# Side-chain swaps in a nanobody against a putative serine-protein kinase

Our target was a putative serine-protein kinase from Rhodobacterales, or possibly one domain of it: MESEQLRPFRVCVESGQYAAREALREFLDALRPLKLDVEESGTIELVLAEVLNNIVEHAYPPSQPSGPIAIECAHRQDGLILKIKDEGHAMPDGKMPLGELTPLDVELEDMPEGGFGWFLISHLAKDVRYARVGHENHLNMRLAVGTS

Our starting nanobody, numbered sequentially like the target, was: QVQLVESGGGLVQAGDSLRLSCAASGRTFSLNAMAWFRQAPGKEREFVAAINLIDDETYYADSVRGRFTISKDNAKNTVNLRMNSLKSEDTAIYYCAAARRQLRSDYPTESEFDYWGQGTQVTVSS

Folding the sequences together gives this model.
């Protein structure tokens, strides 16, 4: 059996209507060597979709030119280390709208579409940190998947 | 788009050292790796060295291992190739290349690279 090493990698897409779908397809393809189960893959999909849609909405609003969004990923013993970068406008008040992880007591099936991302990030994402570095937004986090 | 510009080529004597540079500009956010390939007269273009831009891991063709060093300048999406102990067999046009996707192996092929420079001539005289 020939094994493929999972090297740290980067996925980059242009902001826009289909950015999250395109980025997730490439991102999950790159993670195939980890053989994540359906729950792990679904969790990644939901968290990243929320983050990417937030970036498209706030870093690249319709009044501004589109631009790149990059996802860097490294696999460690304790999960996936992610850095999501863009060149758009800085986030309001120096915080990603998702960076204020407030617990919500709501039923999962009753959660508004946008609110599900807050729930997952507050539960699964560790070490969430936003920074403006030069003219780039950097969002760092660790997802506790790929540990098994 | 990404544009790659090589520099540093020239004429040197066997045993000399030479340093090539490749500056990437444009949407460099998209790049996973950069590499050097070379093409000697009458031969196919061949892999020389590559670097993963995310973790700085490096890869070398057997013919240059121990003599050439690829490195990244973090200040400017610039990749350098320091070539020591040059031989007449190293005479070639050296091309910089960049890849949008992660490298699949330690010996990448041309098809993995999306962007190419125009090349810089290195000539090693006996």

Every structure and binding outcome here came from computation, with nothing measured.

## Round 1: Asp106→Asn

With Asp106→Asn in CDR3, the binder was predicted to match the incumbent, our best design so far, here the starting sequence. A salt bridge to target Arg7 became a hydrogen bond, and binder Gln102 picked up contacts with that arginine, perhaps offsetting the lost charge. Ties like this were not carried forward.

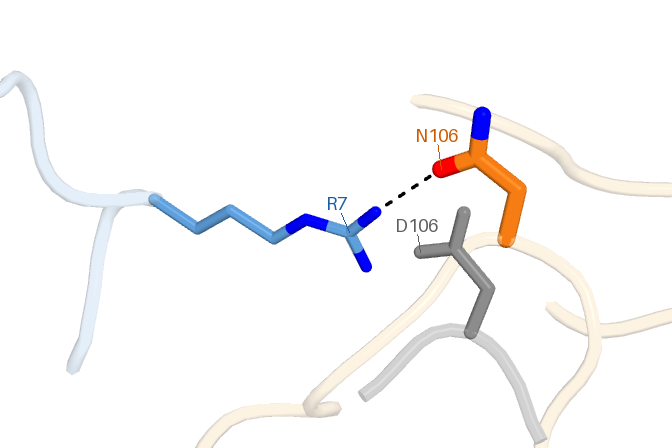
Asp106→Asn beside target Arg7, with the old side chain gray, the new one orange and the target blue. Dashes in these pictures mark polar contacts in a single prediction; only those that persist from model to model count as bonds in the text.

## Round 2: Arg101→Phe

When Arg101→Phe went into CDR3, the target was predicted to find the binder an essentially unchanged partner. The salt bridge to target Glu26 disappeared, and phenylalanine found no lasting contact, so that bridge apparently contributed little.

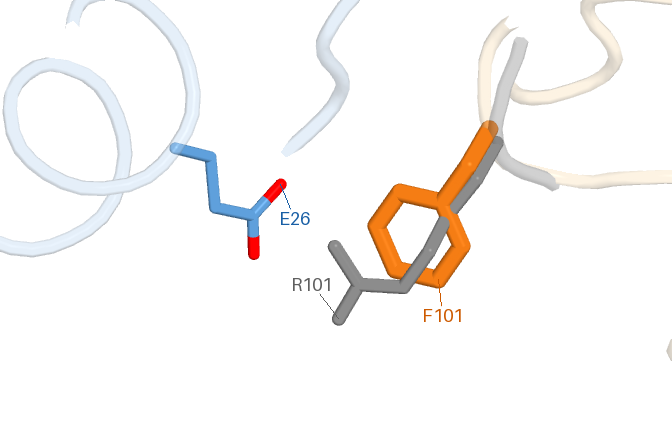
Arg101→Phe beside target Glu26.

## Round 3: Asp55→Tyr and Arg104→Ile

The variant with Asp55→Tyr and Arg104→Ile lost predicted affinity and was dropped. In CDR2, Asp55 had rested against target Pro8, while CDR3's Arg104 had grazed target Arg7. The variant could not be placed reliably, leaving no new contacts to explain the loss.

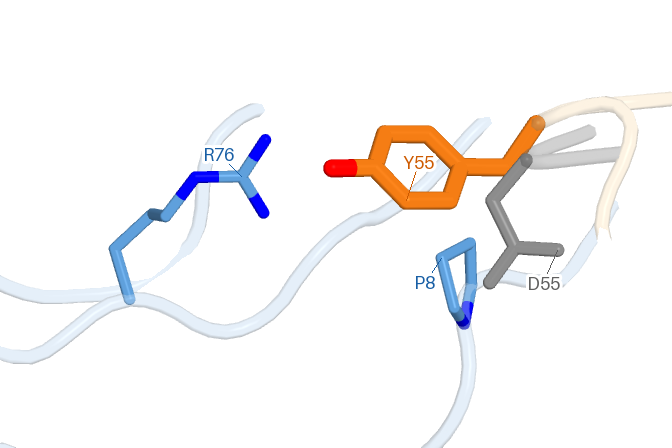
Asp55→Tyr with target Pro8 and Arg76.

## Round 4: Asp55→Leu and Ser105→Glu

When the binder carried Asp55→Leu and Ser105→Glu, its predicted affinity fell sharply. These swaps put a greasy side chain where aspartate had met target Pro8, and an acid where CDR3's serine had brushed target Arg7. The resulting complex was uncertain, and we could not blame either swap alone.

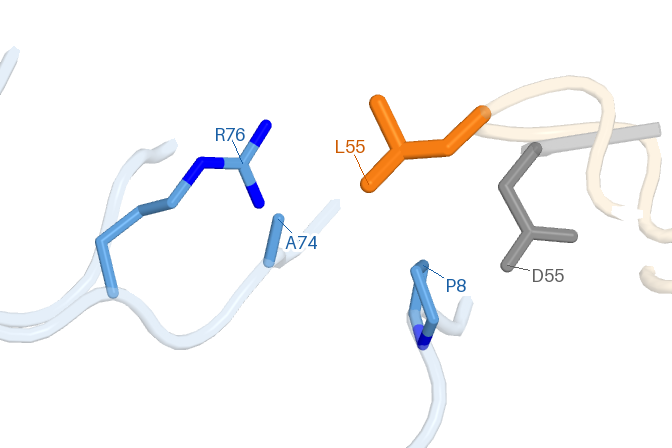
Asp55→Leu with target Pro8, Ala74 and Arg76.

## Round 5: Arg101→Tyr and Arg104→Gln

Against the incumbent, the variant with Arg101→Tyr and Arg104→Gln tied on predicted affinity. Tyrosine reduced the salt bridge with target Glu26 to a glancing touch, while glutamine skimmed target Arg7 as arginine had. Neither positive charge seemed necessary in this design.

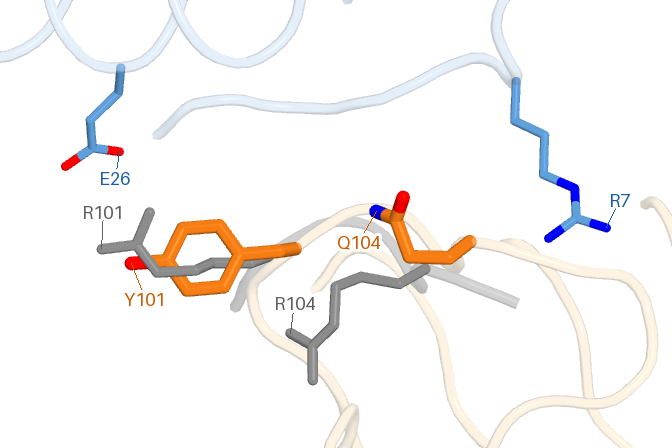
Arg104→Gln and Arg101→Tyr with target Arg7 and Glu26.

## Round 6: Thr28→Val and Leu103→Ser

The binder with Thr28→Val and Leu103→Ser matched the incumbent in the predictions. Position 28, in CDR1, stayed at the fringe of target Arg10. In CDR3, position 103 went from grazing target Arg7 to hydrogen-bonding it through the binder's backbone, and Ser105 added a similar bond. Extra hydrogen bonds may bring little when they merely replace bonds to water.

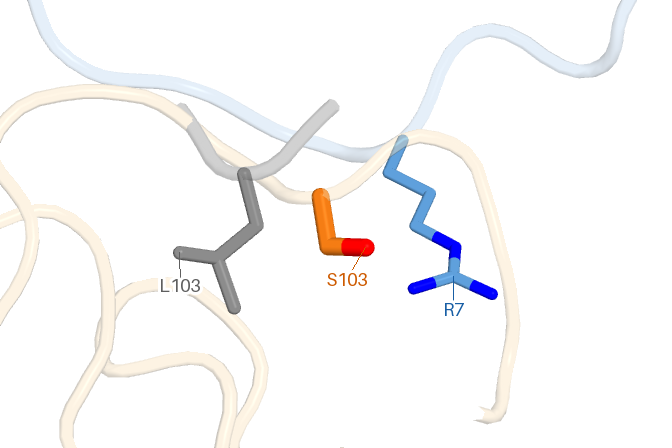
Leu103→Ser beside target Arg7.

## Round 7: Arg101→Tyr

With Arg101→Tyr alone, the binder was predicted to perform about as well as the incumbent. Tyrosine again gave up the bridge to target Glu26, while binder Ser105 gained a backbone hydrogen bond to target Arg7. As in round 2, the bridge looked dispensable.

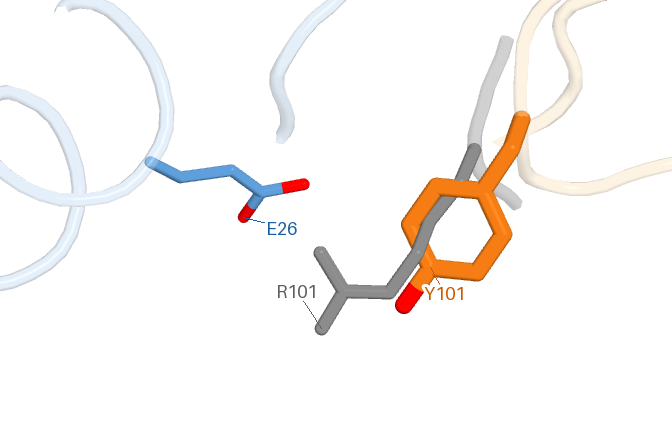
Arg101→Tyr beside target Glu26.

## Round 8: Gln102→Glu and Asp106→Tyr

Once Gln102→Glu and Asp106→Tyr were built into CDR3, the target was expected to find the binder a looser partner. Glutamine had leaned on target Phe9, and aspartate had paired with target Arg7. Placing a charge by the ring or crowding the arginine might have hurt, but no trustworthy structure emerged to tell us.

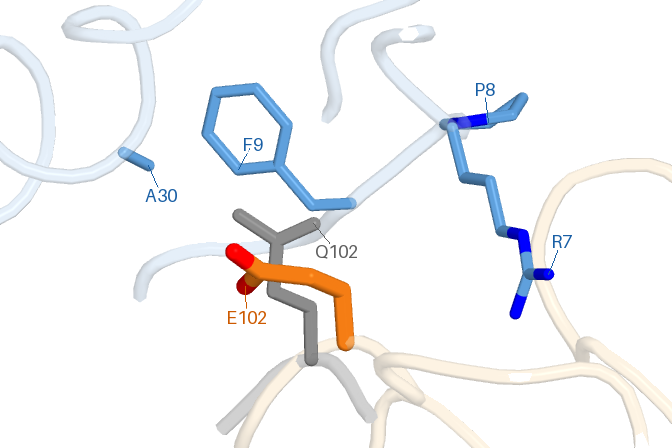
Gln102→Glu with target Arg7, Pro8, Phe9 and Ala30.

## Round 9: Ile54→Val

The Ile54→Val variant gained predicted affinity and became the incumbent. One carbon smaller, this CDR2 residue kept its packing against target Pro8, Phe9 and Arg10 and also met target Glu72, although binder Phe29 lost its backbone hydrogen bond to target Arg10. Perhaps the compact, branched valine let the loop settle more comfortably against the target's strands.

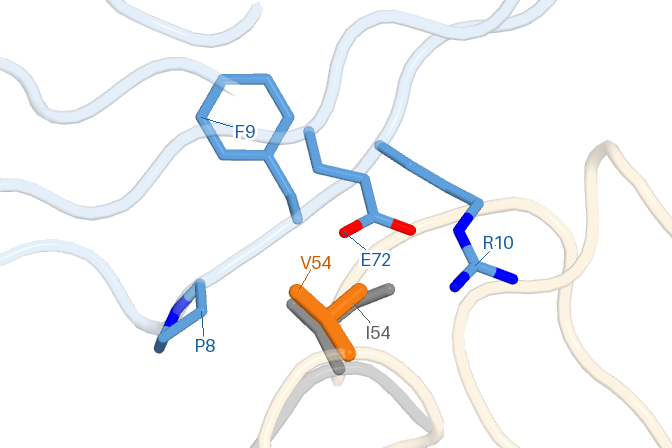
Ile54→Val with target Pro8, Phe9, Arg10 and Glu72.

## Round 10: Ser30→Asp and Asn32→Asp

When the binder carried Ser30→Asp and Asn32→Asp in CDR1, its computed affinity plunged. Serine had touched target Cys12, while asparagine had lain against target Phe9 and Arg10 and hydrogen-bonded to the latter's backbone. Aspartate lacks asparagine's side-chain hydrogen-bond donor, and burying acids is costly. Without a dependable model of the complex, both explanations remained guesses.

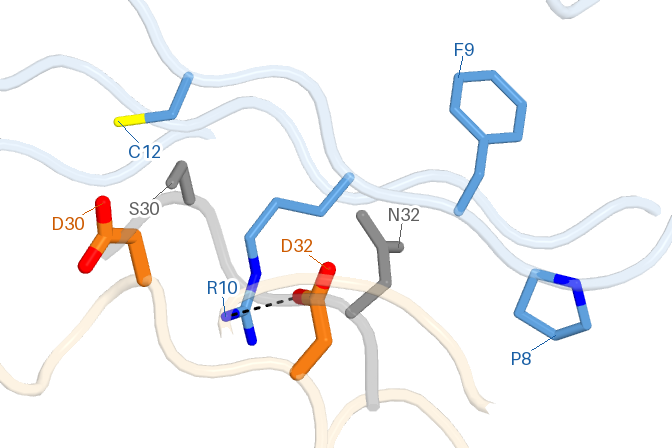
Asn32→Asp and Ser30→Asp with target Pro8, Phe9, Arg10 and Cys12.

## Round 11: Ala99→Leu and Gln102→Pro

Against the incumbent, the variant with Ala99→Leu and Gln102→Pro won on predicted affinity by a wide margin, and both swaps were kept. The contacts did not explain why. Neither residue at binder position 99 engaged the target consistently. Proline stayed against target Phe9 but gave up glutamine's hydrogen bond to the target's Arg7 backbone, and binder Phe29 lost contact with target Ala70 and Lys85. Proline may have stiffened CDR3 in a useful shape, or leucine may have braced it from within.

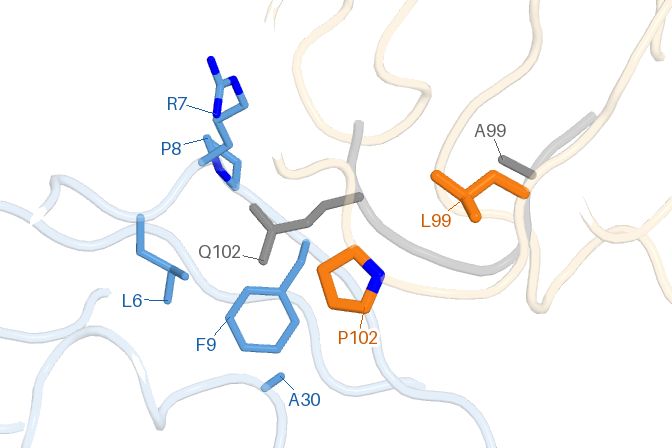
Gln102→Pro and Ala99→Leu with target Leu6, Arg7, Pro8, Phe9 and Ala30.

## Round 12: Arg104→Trp

The binder with Arg104→Trp fell far short of the incumbent in predicted affinity. Arginine's backbone hydrogen bond to target Arg7 gave way to packing against target Leu6, Arg7 and Phe9. Binder Phe29 and Leu103 also gained contacts, while binder Asn32 lost its touch on target Phe9. So added packing was no guarantee. Since glutamine had been tolerated here in an earlier design, tryptophan's bulk seemed a likelier problem than the missing charge.

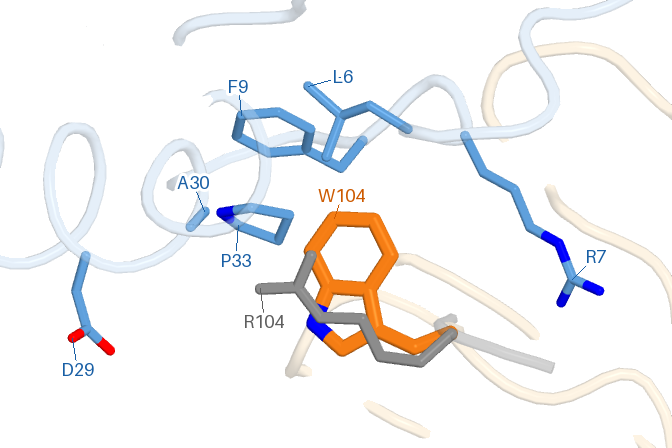
Arg104→Trp with target Leu6, Arg7, Phe9, Asp29, Ala30 and Pro33.

## Round 13: Val54→Tyr and Asp55→Ser

With Val54→Tyr and Asp55→Ser in place, the binder was predicted to underperform the incumbent badly. Valine had nestled among target Pro8, Phe9, Arg10 and Glu72, with aspartate alongside on that proline. Tyrosine may have been too large for the site, but the variant's placement was unreliable and the two effects were inseparable.

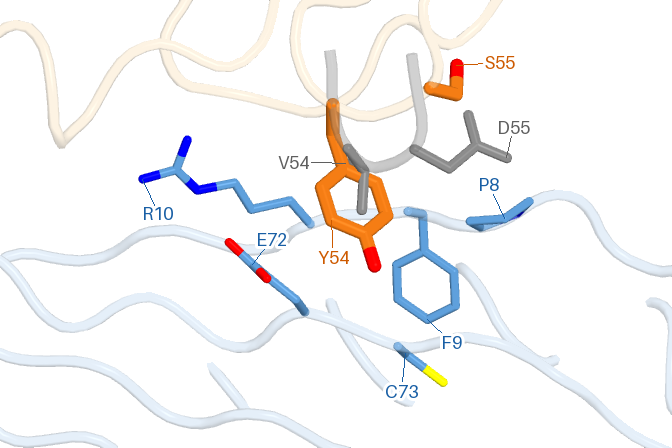
Val54→Tyr and Asp55→Ser with target Pro8, Phe9, Arg10, Glu72 and Cys73.

## Round 14: Phe29→Trp and Ser30→Gly

Once Phe29→Trp and Ser30→Gly were engineered into CDR1, the target was predicted to find the binder a tighter partner, giving us a new incumbent. Phenylalanine had by then rested only on target Cys12 and Pro68. Tryptophan spread across target Pro68, Ala70, Lys85, Asp86, Glu87 and Glu136, and hydrogen-bonded to Glu87. A broad ring with an NH donor plausibly suited this partly acidic patch. Glycine, like serine, scarcely met target Arg10 and Cys12, but its flexibility may have shared the credit.

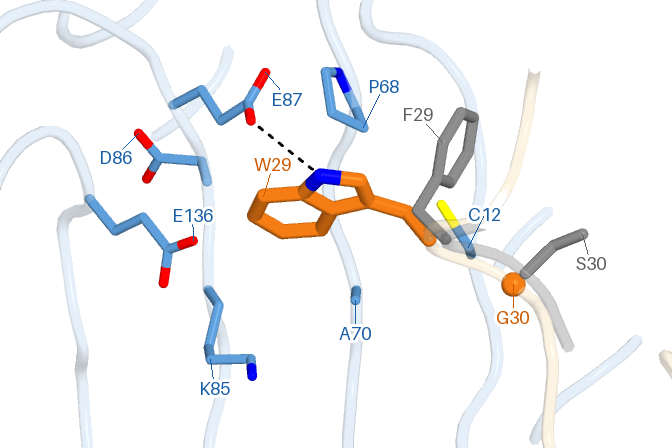
Phe29→Trp and Ser30→Gly with target Cys12, Pro68, Ala70, Lys85, Asp86, Glu87 and Glu136.

## Round 15: Pro102→Glu and Ser105→Asn

The variant with Pro102→Glu and Ser105→Asn lost modelled affinity. Yet glutamate kept the contact with target Phe9 and added target Ala30, asparagine still grazed target Arg7, and binder Arg101 gained a salt bridge to target Asp29. The cost may instead have come from surrendering proline's rigidity or setting a charge against nonpolar neighbors.

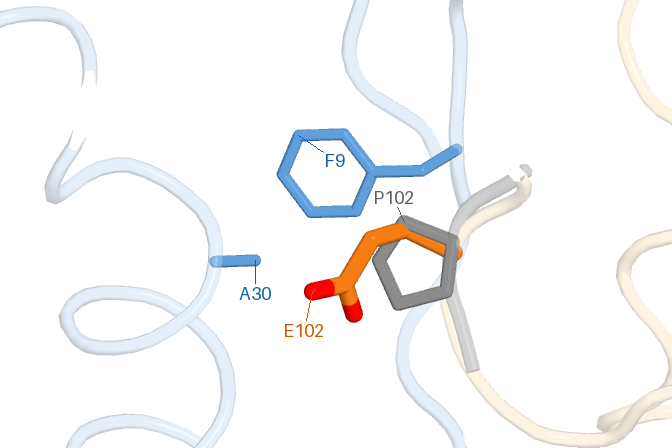
Pro102→Glu with target Phe9 and Ala30.

## Round 16: Gly30→Ile and Asp55→Met

When the binder carried Gly30→Ile and Asp55→Met, its predicted affinity dropped steeply. Methionine kept aspartate's contact with target Pro8, and isoleucine pressed on target Cys12, which glycine had only skimmed. Meanwhile, binder Trp29 lost target Lys85, Asp86 and Glu136. Bulk next door may have displaced that ring, though removing Asp55 had also accompanied earlier losses.

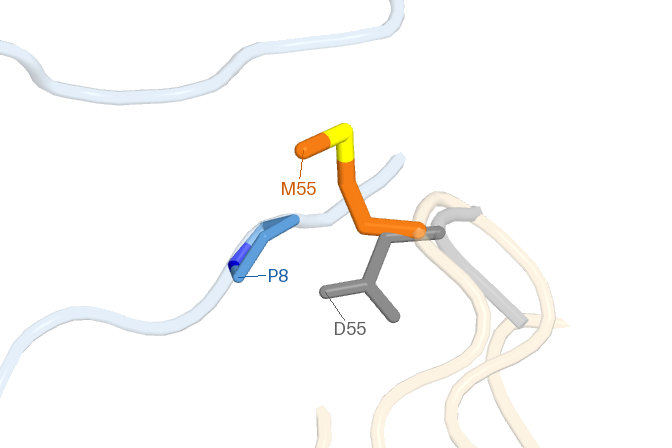
Asp55→Met beside target Pro8.

## Round 17: Leu53→Met and Arg100→Ile

Against the incumbent, the variant with Leu53→Met and Arg100→Ile tied on computed affinity. In CDR2, position 53 kept its backbone hydrogen bond to target Arg10. In CDR3, isoleucine lost arginine's salt bridge to target Glu26 and hydrogen bond to the target's Cys12 backbone. Binder Trp29 also lost its bond to target Glu87. New packing, by binder Asn32 on target Arg10 and binder Pro102 on target Ala30, may have compensated.

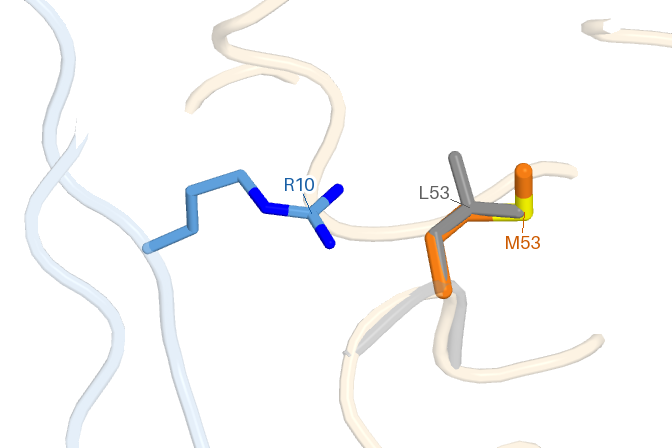
Leu53→Met beside target Arg10.

## Ile54→Val, Ala99→Leu, Gln102→Pro, Phe29→Trp and Ser30→Gly together

The overall best was the incumbent from round 14, with a confidently modelled interface and far better predicted binding than the start: QVQLVESGGGLVQAGDSLRLSCAASGRTWGLNAMAWFRQAPGKEREFVAAINLVDDETYYADSVRGRFTISKDNAKNTVNLRMNSLKSEDTAIYYCAALRRPLRSDYPTESEFDYWGQGTQVTVSS

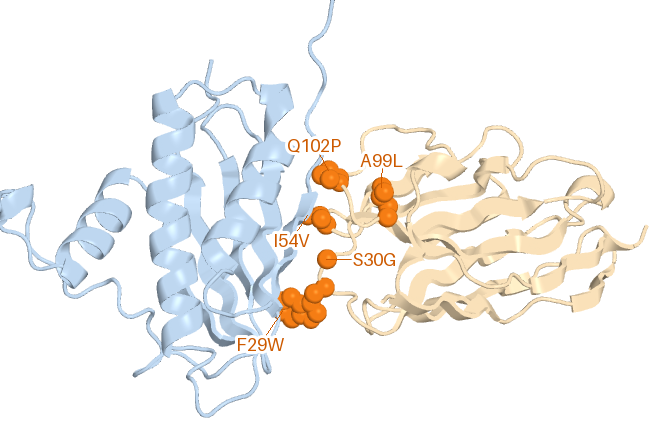
The whole complex, with the target pale blue, the binder pale orange and the changed side chains as orange spheres.

So what did this target want? The predictions favored a binder that followed its stretch from Arg7 to Arg10, held by backbone-mediated hydrogen bonds from binder Leu31, Asn32, Asn52, Leu53 and Arg104, with an acid or amide at binder position 106 facing target Arg7.

On the binder, they favored a broad, hydrogen-bonding aromatic at 29 with glycine at 30, a small branched hydrophobe at 54, and proline at 102 together with leucine at 99. Salt bridges to target Glu26 appeared optional.

They argued most directly against tryptophan at binder position 104. They also disfavored acids at 30 and 32, glutamate at 102, bulk at 30 or 54, and every tested replacement of Asp55, although those warnings all came from paired swaps.